# A nanobody against the helices of spectrin beta chain

The starting design was a 125-residue nanobody, modelled against a helical surface of spectrin beta chain from Rhabditida.

Target sequence: MMRRWEDRWEYLQLTRSMRLGDTSDLFRFMIMVRDLLLWMNEVKREMTSQERPKDVSGVELLMNNHQSLKAEIDAREENFNACISLGRDLLNRKHYASSEIEKKLIKLTTERAEMMRRWEDRWEYLQLSEFLIIRNFERTTSQLTEWQ

Starting nanobody: QVQLVESGGGLVQAGGSLRLACIASGRTSDIPIRAWFRQAPGKEREFVAAIGGSGDITYYGESVKGRFTISRDNAKNTVYLQMNRLKPEDTAVYFCAARGFTPGSVYRSTSYKFWGQGTQVTVSS

Here is the predicted structure of the unmutated complex.
Amino acid sequence: MMRRWEDRWEYLQLTRSMRLGDTSDLFRFMIMVRDLLLWMNEVKREMTSQERPKDVSGVELLMNNHQSLKAEIDAREENFNACISLGRDLLNRKHYASSEIEKKLIKLTTERAEMMRRWEDRWEYLQLSEFLIIRNFERTTSQLTEWQ
Amino acid sequence: QVQLVESGGGLVQAGGSLRLACIASGRTSDIPIRAWFRQAPGKEREFVAAIGGSGDITYYGESVKGRFTISRDNAKNTVYLQMNRLKPEDTAVYFCAARGFTPGSVYRSTSYKFWGQGTQVTVSS
Repeated sequence: MMRRWEDRWEYLQLTRSMRLGDTSDLFRFMIMVRDLLLWMNEVKREMTSQERPKDVSGVELLMNNHQSLKAEIDAREENFNACISLGRDLLNRKHYASSEIEKKLIKLTTERAEMMRRWEDRWEYLQLSEFLIIRNFERTTSQLTEWQ
Repeated sequence: QVQLVESGGGLVQAGGSLRLACIASGRTSDIPIRAWFRQAPGKEREFVAAIGGSGDITYYGESVKGRFTISRDNAKNTVYLQMNRLKPEDTAVYFCAARGFTPGSVYRSTSYKFWGQGTQVTVSS
């Protein structure tokens, strides 16, 4: 029970100190989210290539580059986990920016899932492209043998 | 054990309204996000709406935006779906779902760990 204005002053100073610490953690959280979202935008841009492979060597190069991108994504897993943990911790403290923190957490997890889905879709496209290129090469080679 | 129980489904004329409720029980502090999905016969589950733990942040499927409103009452651990201007295309079993901040899209059913058994909504023309 708040009994006197002197007790209220001490309460306000404690609340201000806690708020300053929470603001520092919020700033760190927002930087981590920004950096991850920017990086995911770059990954999505890399996967939007309009380059169409024309031979086996070309498609294999694209597949190798795509697997390197997967390794880069996997290497960021700890960064995602740390960011999510900080956001959860801020929510558990009933931070004054809880709605914005929750919004960023939902955006972060949603954008990561969409990035991974795009990676899988492109991988399937590249595998199909390789299969078709090899099949077309085998058919063309058969036709040349028959003609001779 | 977390349990989600839907109610409020039924038969309604096109243009009418229904209000669905989903009561959560058990340990729900780690799964603050609630959502509604629907499934018509022979179709995949479709995202309808989602709401954050505070109730301030909402998401809607394009086909229901402007007609449906998701809300929650945390004192009752209940989430609601107000469905207005119902169309025959809204006919489906409506499912309540819950998740935390684990990896996964808020729009994708595979991102939700806990599910209710569903309530039927039928919109007649």

Residues are numbered sequentially along each chain, without an antibody numbering scheme. All structures and binding outcomes described here were predicted by computer, and none was measured.

The nanobody met the target with all three of its binding loops. In CDR1, Ile33 rested against target Ile106. In CDR2, Ser54 and the backbone of Gly53 hydrogen-bonded to target Glu102, Asp56 bonded to target Ser99, and Ile57 and Tyr59 lay against target Lys103 and Ile106, respectively. In CDR3, Phe101 sat among target Arg88, Leu91, Glu102, Leu105 and Ile106. Further along that loop, Ser105, Val106 and Tyr107 gathered around target Thr110, and Arg108 lay near target Arg117.

Each variant carried one swap and was compared with the baseline, meaning the best design up to that point.

## CDR3 near target Thr110 and Arg112

Ser105Lys replaced a small CDR3 residue that rested against target Thr110. Predicted binding deteriorated sharply, and the starting design remained the baseline. The model could not place the variant reliably, so its contacts were unknown. A long, charged side chain may have been hard to accommodate so close to the helix.

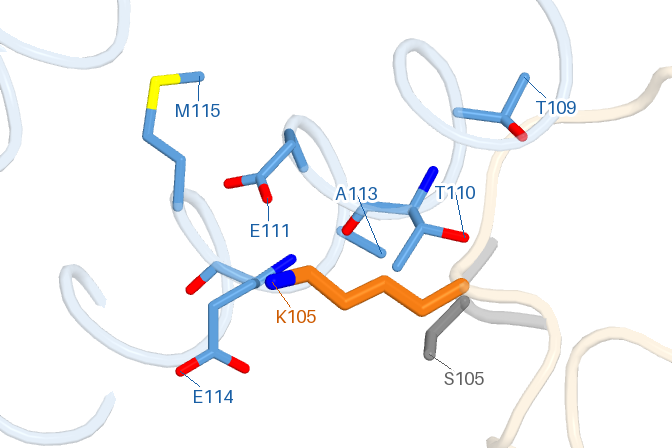
Ser105Lys overlaid on the baseline pose near target Thr110, Ala113 and Glu114, with the old side chain gray, the new one orange and target residues blue. These views use one predicted model apiece and draw its polar contacts as dashes; the description keeps to bonds found in a majority of the models.

Pro103Asp changed a CDR3 residue that only grazed target Thr109 and Arg112. The model estimated that this swap boosted binding, and the variant became the baseline. Asp103 formed a salt bridge with target Arg112. The gain probably came from replacing a marginal contact with a pair of opposite charges, though removing proline could also have freed the backbone.

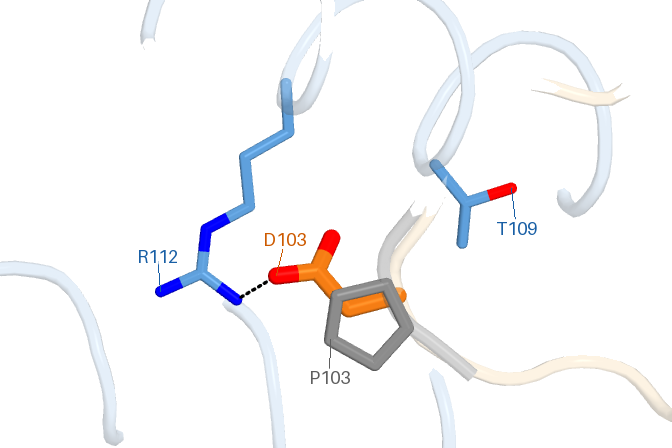
Pro103Asp with target Thr109 and Arg112.

## The glycines and neighbors facing target Glu102 and Thr110

Gly53Arg added a long, positive side chain in CDR2, where the glycine backbone hydrogen-bonded to target Glu102. The variant was predicted to fall far short of the baseline and was dropped. The backbone bond survived, but no salt bridge appeared. Binder Ser54 lost its bond to target Glu102, Asp56 no longer rested on target Ser99, and Phe101 lost touch with target Leu105. The added bulk seems to have disturbed the surrounding fit.

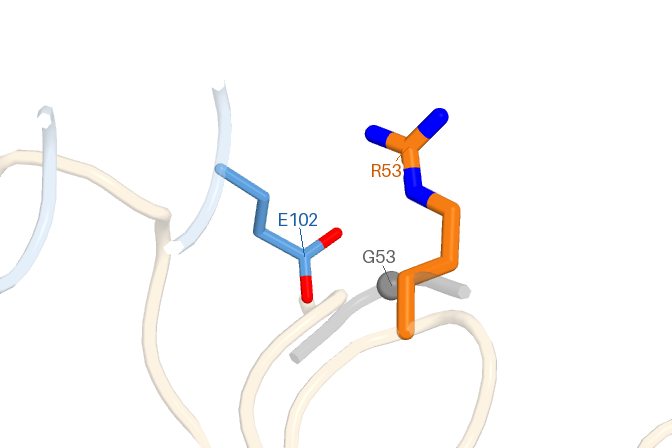
Gly53Arg with target Glu102.

Gly104Thr altered a CDR3 residue that skimmed target Thr109, Thr110 and Ala113. The computed outcome was a steep decline in binding, so the glycine stayed. No dependable bound arrangement emerged. Glycine can approach a helix closely and adopt backbone angles that other residues resist, and either property may have mattered here.

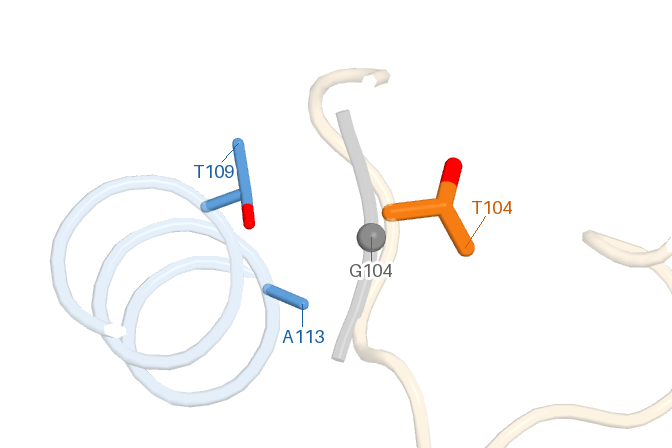
Gly104Thr with target Thr109 and Ala113.

Ser105Thr added just a methyl group to the binder serine lying against target Thr110. Modelled binding deteriorated greatly, and the swap was discarded. The variant's position on the target was uncertain. Since threonine retained a hydroxyl, the result suggested that the site had little room for a branched side chain.

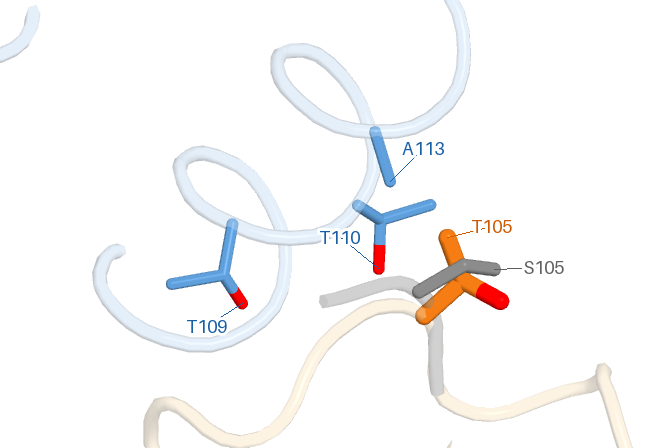
Ser105Thr with target Thr109, Thr110 and Ala113.

Phe101Gln exchanged the CDR3 ring that, in this baseline, touched target Leu91, Glu102, Leu105 and Ile106. The model estimated that binding was greatly diminished, and phenylalanine was retained. It found no convincing placement for the variant. A flexible, polar glutamine was probably a poor substitute for a broad ring against two leucines and an isoleucine.

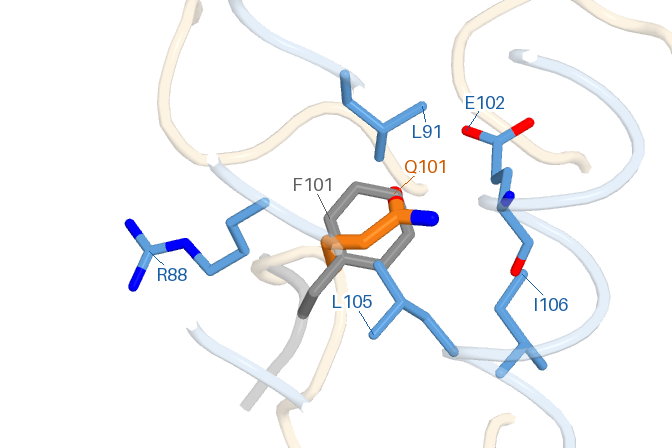
Phe101Gln overlaid on the baseline pose, with target Arg88, Leu91, Glu102, Leu105 and Ile106.

Gly52Asp introduced an acid at a CDR2 position in faint contact with target Glu102. In the prediction, this variant badly underperformed the baseline and was set aside. It had no trustworthy pose to inspect. Crowding was a plausible cause, perhaps made worse by bringing two negative charges together.

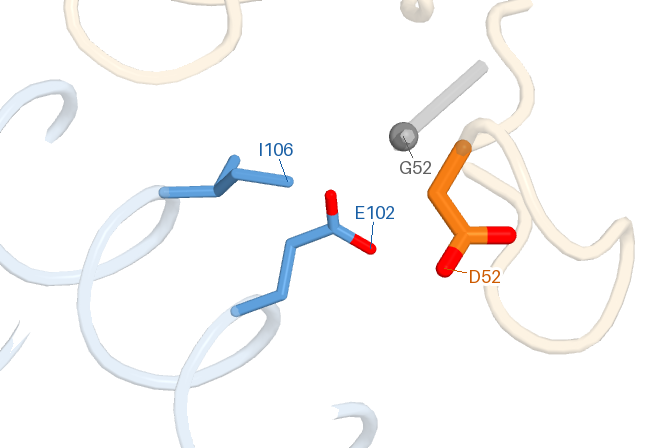
Gly52Asp with target Glu102 and Ile106.

## CDR3 from position 104 to position 108

Ser105Ala removed the hydroxyl from the binder residue resting on target Thr110. The predicted result was a decline in binding, and serine stayed. Ala105 still touched target Thr110, and binder Tyr107 even gained a hydrogen bond to target Glu114. The contacts therefore did not explain the loss, although the hydroxyl may have helped to shape the loop.

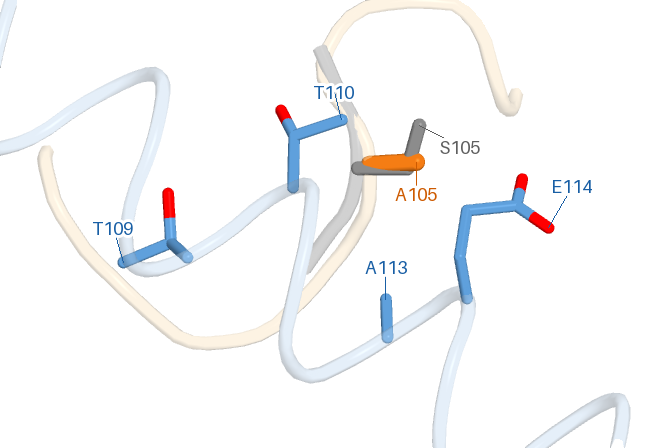
Ser105Ala with target Thr109, Thr110, Ala113 and Glu114.

Gly104Trp put the largest side chain where the binder's glycine brushed target Thr109, Thr110 and Ala113. Predicted binding deteriorated severely, leaving the baseline unchanged. The model could not settle on a bound pose. Threonine and tryptophan differ widely in size and chemistry, so their shared result suggested that this position was best left without a side chain.

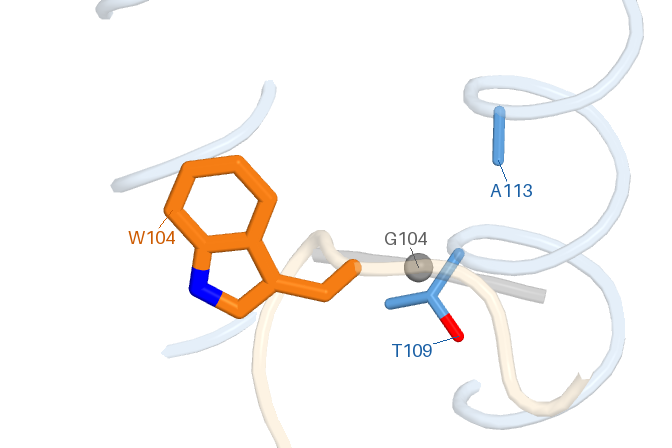
Gly104Trp with target Thr109 and Ala113.

Tyr107Arg replaced a CDR3 ring that lay against target Thr110. The model estimated a large loss of binding, and the swap was not kept. The variant could not be positioned with any certainty. Arginine may have supplied a poorer contact surface than the flat ring, and it added a positive charge next to binder Arg108.

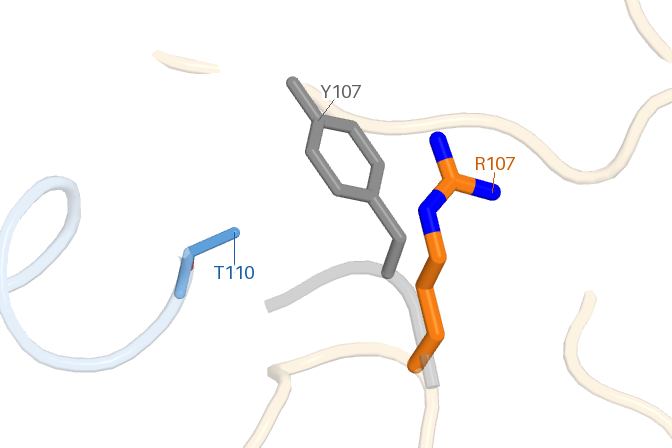
Tyr107Arg with target Thr110.

Arg108Gln neutralized a CDR3 residue that sat near the like charge of target Arg117. The variant's predicted binding roughly matched the baseline, which kept its arginine. Gln108 made only glancing contact with target Arg117. The apparent repulsion may have cost little to begin with, as can happen when flexible side chains are exposed to water.

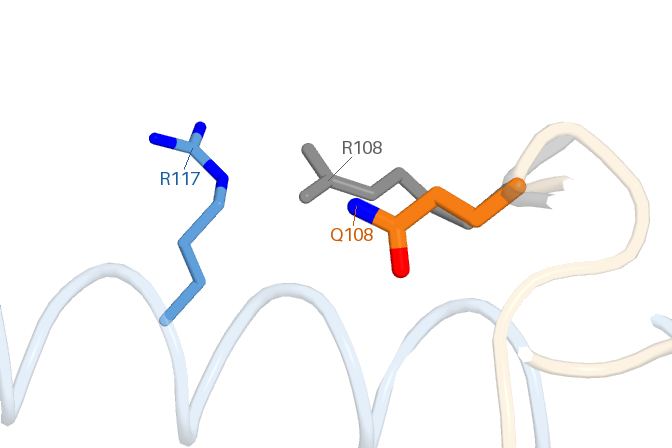
Arg108Gln with target Arg117.

Ser105Gly removed the whole binder side chain that leaned on target Thr110. The computed outcome was a decline in binding, and the variant was dropped. Gly105 only skimmed target Thr109, Thr110 and Ala113, and a new hydrogen bond from binder Arg99 to target Thr109 did not make up the difference. Serine seemed to fit narrowly: smaller residues cost something, and the larger ones cost much more.

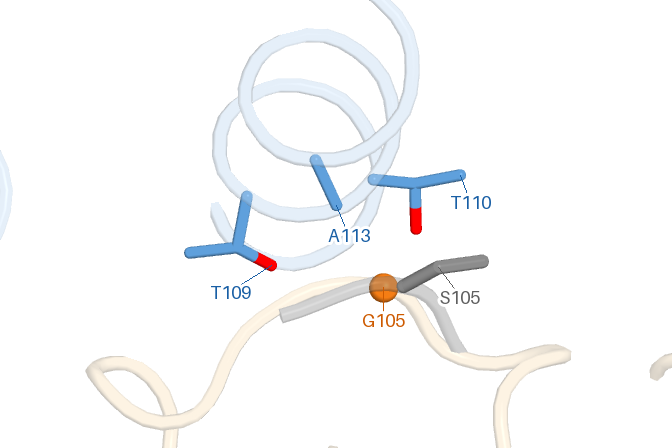
Ser105Gly with target Thr109, Thr110 and Ala113.

## CDR3 positions 101 and 103

Phe101Tyr added a hydroxyl to the binder ring nestled among target Leu91, Glu102, Leu105 and Ile106. Predicted binding improved, and this variant, which also carried Asp103, became the baseline. Tyr101 lay against target Arg88, Leu91, Glu102 and Leu105 and hydrogen-bonded to Glu102, while binder Ser54 lost its own bond to that glutamate. Tyrosine probably suited the patch because it kept the ring for the nonpolar part and offered a polar group to the charged rim.

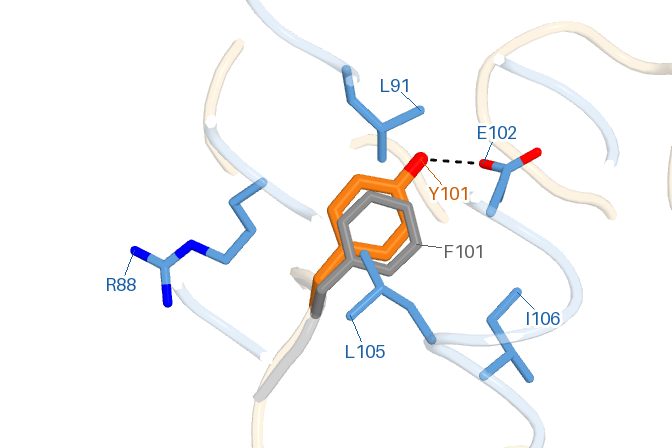
Phe101Tyr with target Arg88, Leu91, Glu102, Leu105 and Ile106.

Asp103Ile put a branched hydrocarbon in place of the binder's salt-bridge partner for target Arg112. The model estimated that binding was boosted, and Ile103 joined Tyr101 in the new baseline. The isoleucine rested against target Ile84, Arg112 and Ala113.

Neighboring contacts shifted too. Binder Ser54 regained its bond to target Glu102, Arg108 formed a salt bridge with target Glu114, and the hydrogen bond from Gly104 to target Thr109 now ran backbone to backbone. Binder Ser105 eased away from target Thr110. Both aspartate and isoleucine had found more to engage than proline did, but nonpolar contact, together with these adjustments, was apparently worth more than the charge pair.

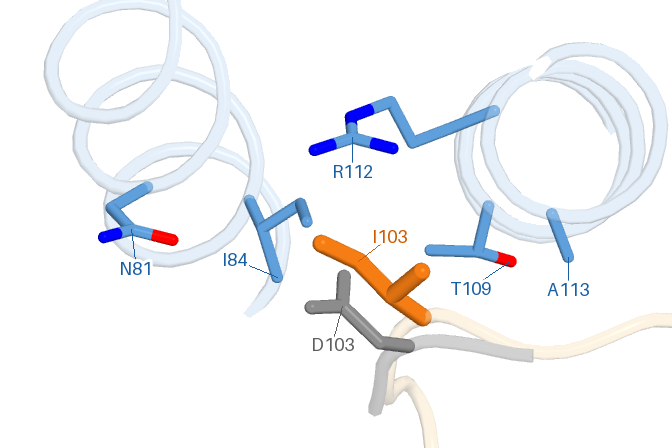
Asp103Ile with target Asn81, Ile84, Thr109, Arg112 and Ala113.

Tyr101Lys replaced a binder residue that by now touched target Arg88, Leu91, Glu102, Leu105 and Ile106, with hydrogen bonds to Glu102 and, through its backbone, to Arg88. The variant was predicted to underperform the baseline by a wide margin, so tyrosine stayed. No reliable pose was obtained. Lysine could in principle pair with target Glu102, but its thin chain probably could not cover the nonpolar patch as a ring did.

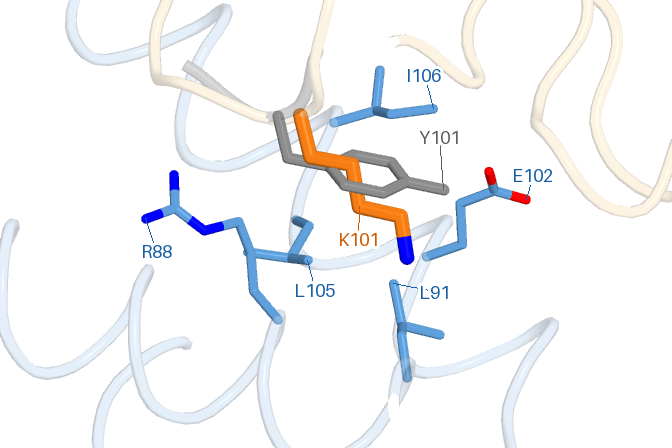
Tyr101Lys overlaid on the baseline pose, with target Arg88, Leu91, Glu102, Leu105 and Ile106.

## Around target Glu114 and Glu102

Ser105Lys was tried on the updated baseline, where the binder serine only brushed target Thr110, Ala113 and Glu114. The predicted outcome was again a steep decline in binding, and serine was retained.

This time the contacts could be examined. Lys105 formed a salt bridge with target Glu114 but also approached the positive charge of target Arg117. Binder Ser54 and Ile57 gained contacts with target Glu102, and binder Thr102 with target Thr109. However, binder Ile103 left target Ile84, and Val106 lost both its contact with target Ile106 and its backbone bond to target Thr110. Making room for lysine seems to have pulled CDR3 out of its close fit.

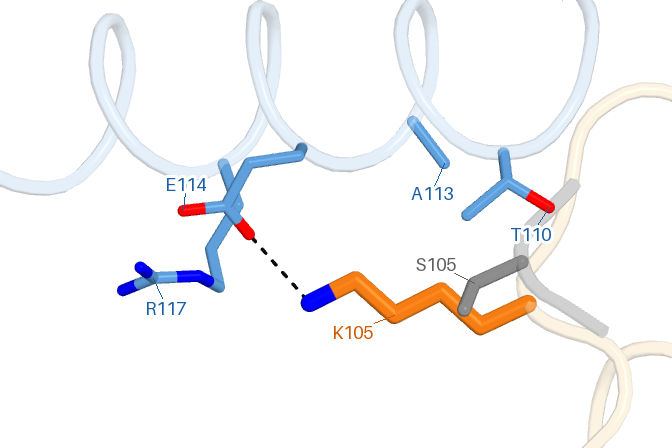
Ser105Lys with target Thr110, Ala113, Glu114 and Arg117.

Gly52Asn placed a neutral amide at the CDR2 position that grazed target Glu102. Modelled binding deteriorated sharply, and the swap was discarded. Asn52 lay against target Glu102 and hydrogen-bonded to it, and binder Ile103 gained contact with target Thr109, but binder Asp56 now sat near the like charge of Glu102. Because asparagine and aspartate both fared badly, the charge at position 52 could not be the whole explanation. The loop probably needed glycine's small size or backbone freedom.

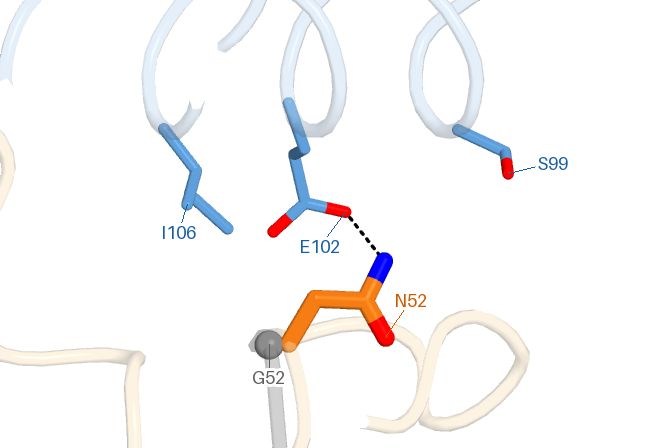
Gly52Asn with target Ser99, Glu102 and Ile106.

Tyr101Asp substituted a short acid for the binder residue that spanned target Arg88, Leu91, Leu105 and Ile106 and hydrogen-bonded to target Glu102. The model estimated that binding was greatly diminished, and the baseline stood. The variant's placement was unreliable. Neutral, positive and negative replacements for the ring had all fared badly, which pointed to the lost aromatic surface as the common cause. Repulsion from target Glu102 may have added to it here.

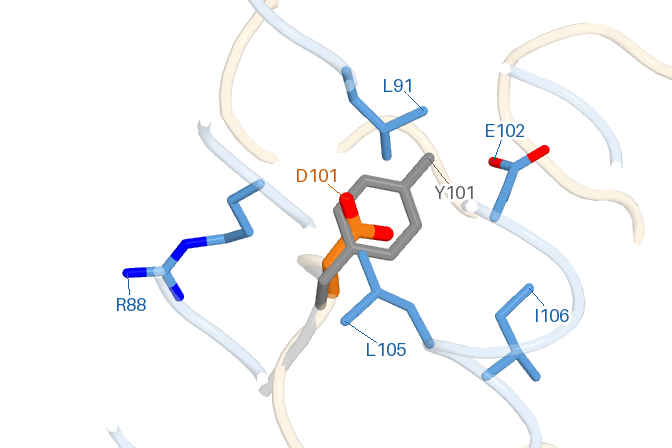
Tyr101Asp overlaid on the baseline pose, with target Arg88, Leu91, Glu102, Leu105 and Ile106.

## What this target wants from a binder

The best design carried Phe101Tyr and Pro103Ile, the latter reached by way of aspartate. It was predicted to bind far better than the starting nanobody, and its interface was modelled with confidence.

Final nanobody: QVQLVESGGGLVQAGGSLRLACIASGRTSDIPIRAWFRQAPGKEREFVAAIGGSGDITYYGESVKGRFTISRDNAKNTVYLQMNRLKPEDTAVYFCAARGYTIGSVYRSTSYKFWGQGTQVTVSS

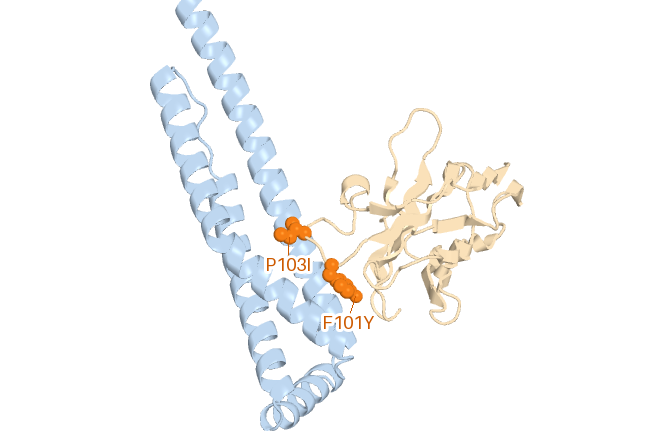
The whole final complex, with the target pale blue, the binder pale orange and the side chains that differ from the start shown as orange spheres.

The predictions favored an aromatic ring at binder position 101, covering target Leu91, Leu105 and Ile106. Tyrosine did best, probably because it could also bond to target Glu102. At binder position 103 they favored isoleucine, against target Ile84, Arg112 and Ala113, over an aspartate paired with Arg112.

Around these two positions, the predictions favored small residues: glycine at binder positions 52, 53 and 104, and serine at 105. Binder Tyr107 was better kept against target Thr110 than traded for arginine, whereas position 108 accepted arginine or glutamine about equally on the one baseline where they were compared. Binder Ile33, Tyr59 and Val106 surrounded target Ile106, and Ser54, Asp56 and Ile57 met target Glu102, Ser99 and Lys103, respectively. None of these residues was varied, so their preferences remained untested.

The swaps to avoid, by these predictions, were those that removed the ring at binder position 101, added side chains to the three glycines, or enlarged or shrank Ser105. A new hydrogen bond or salt bridge was no guarantee of a gain, and the modelled interface seemed to reward one only when the close fit of the loops survived.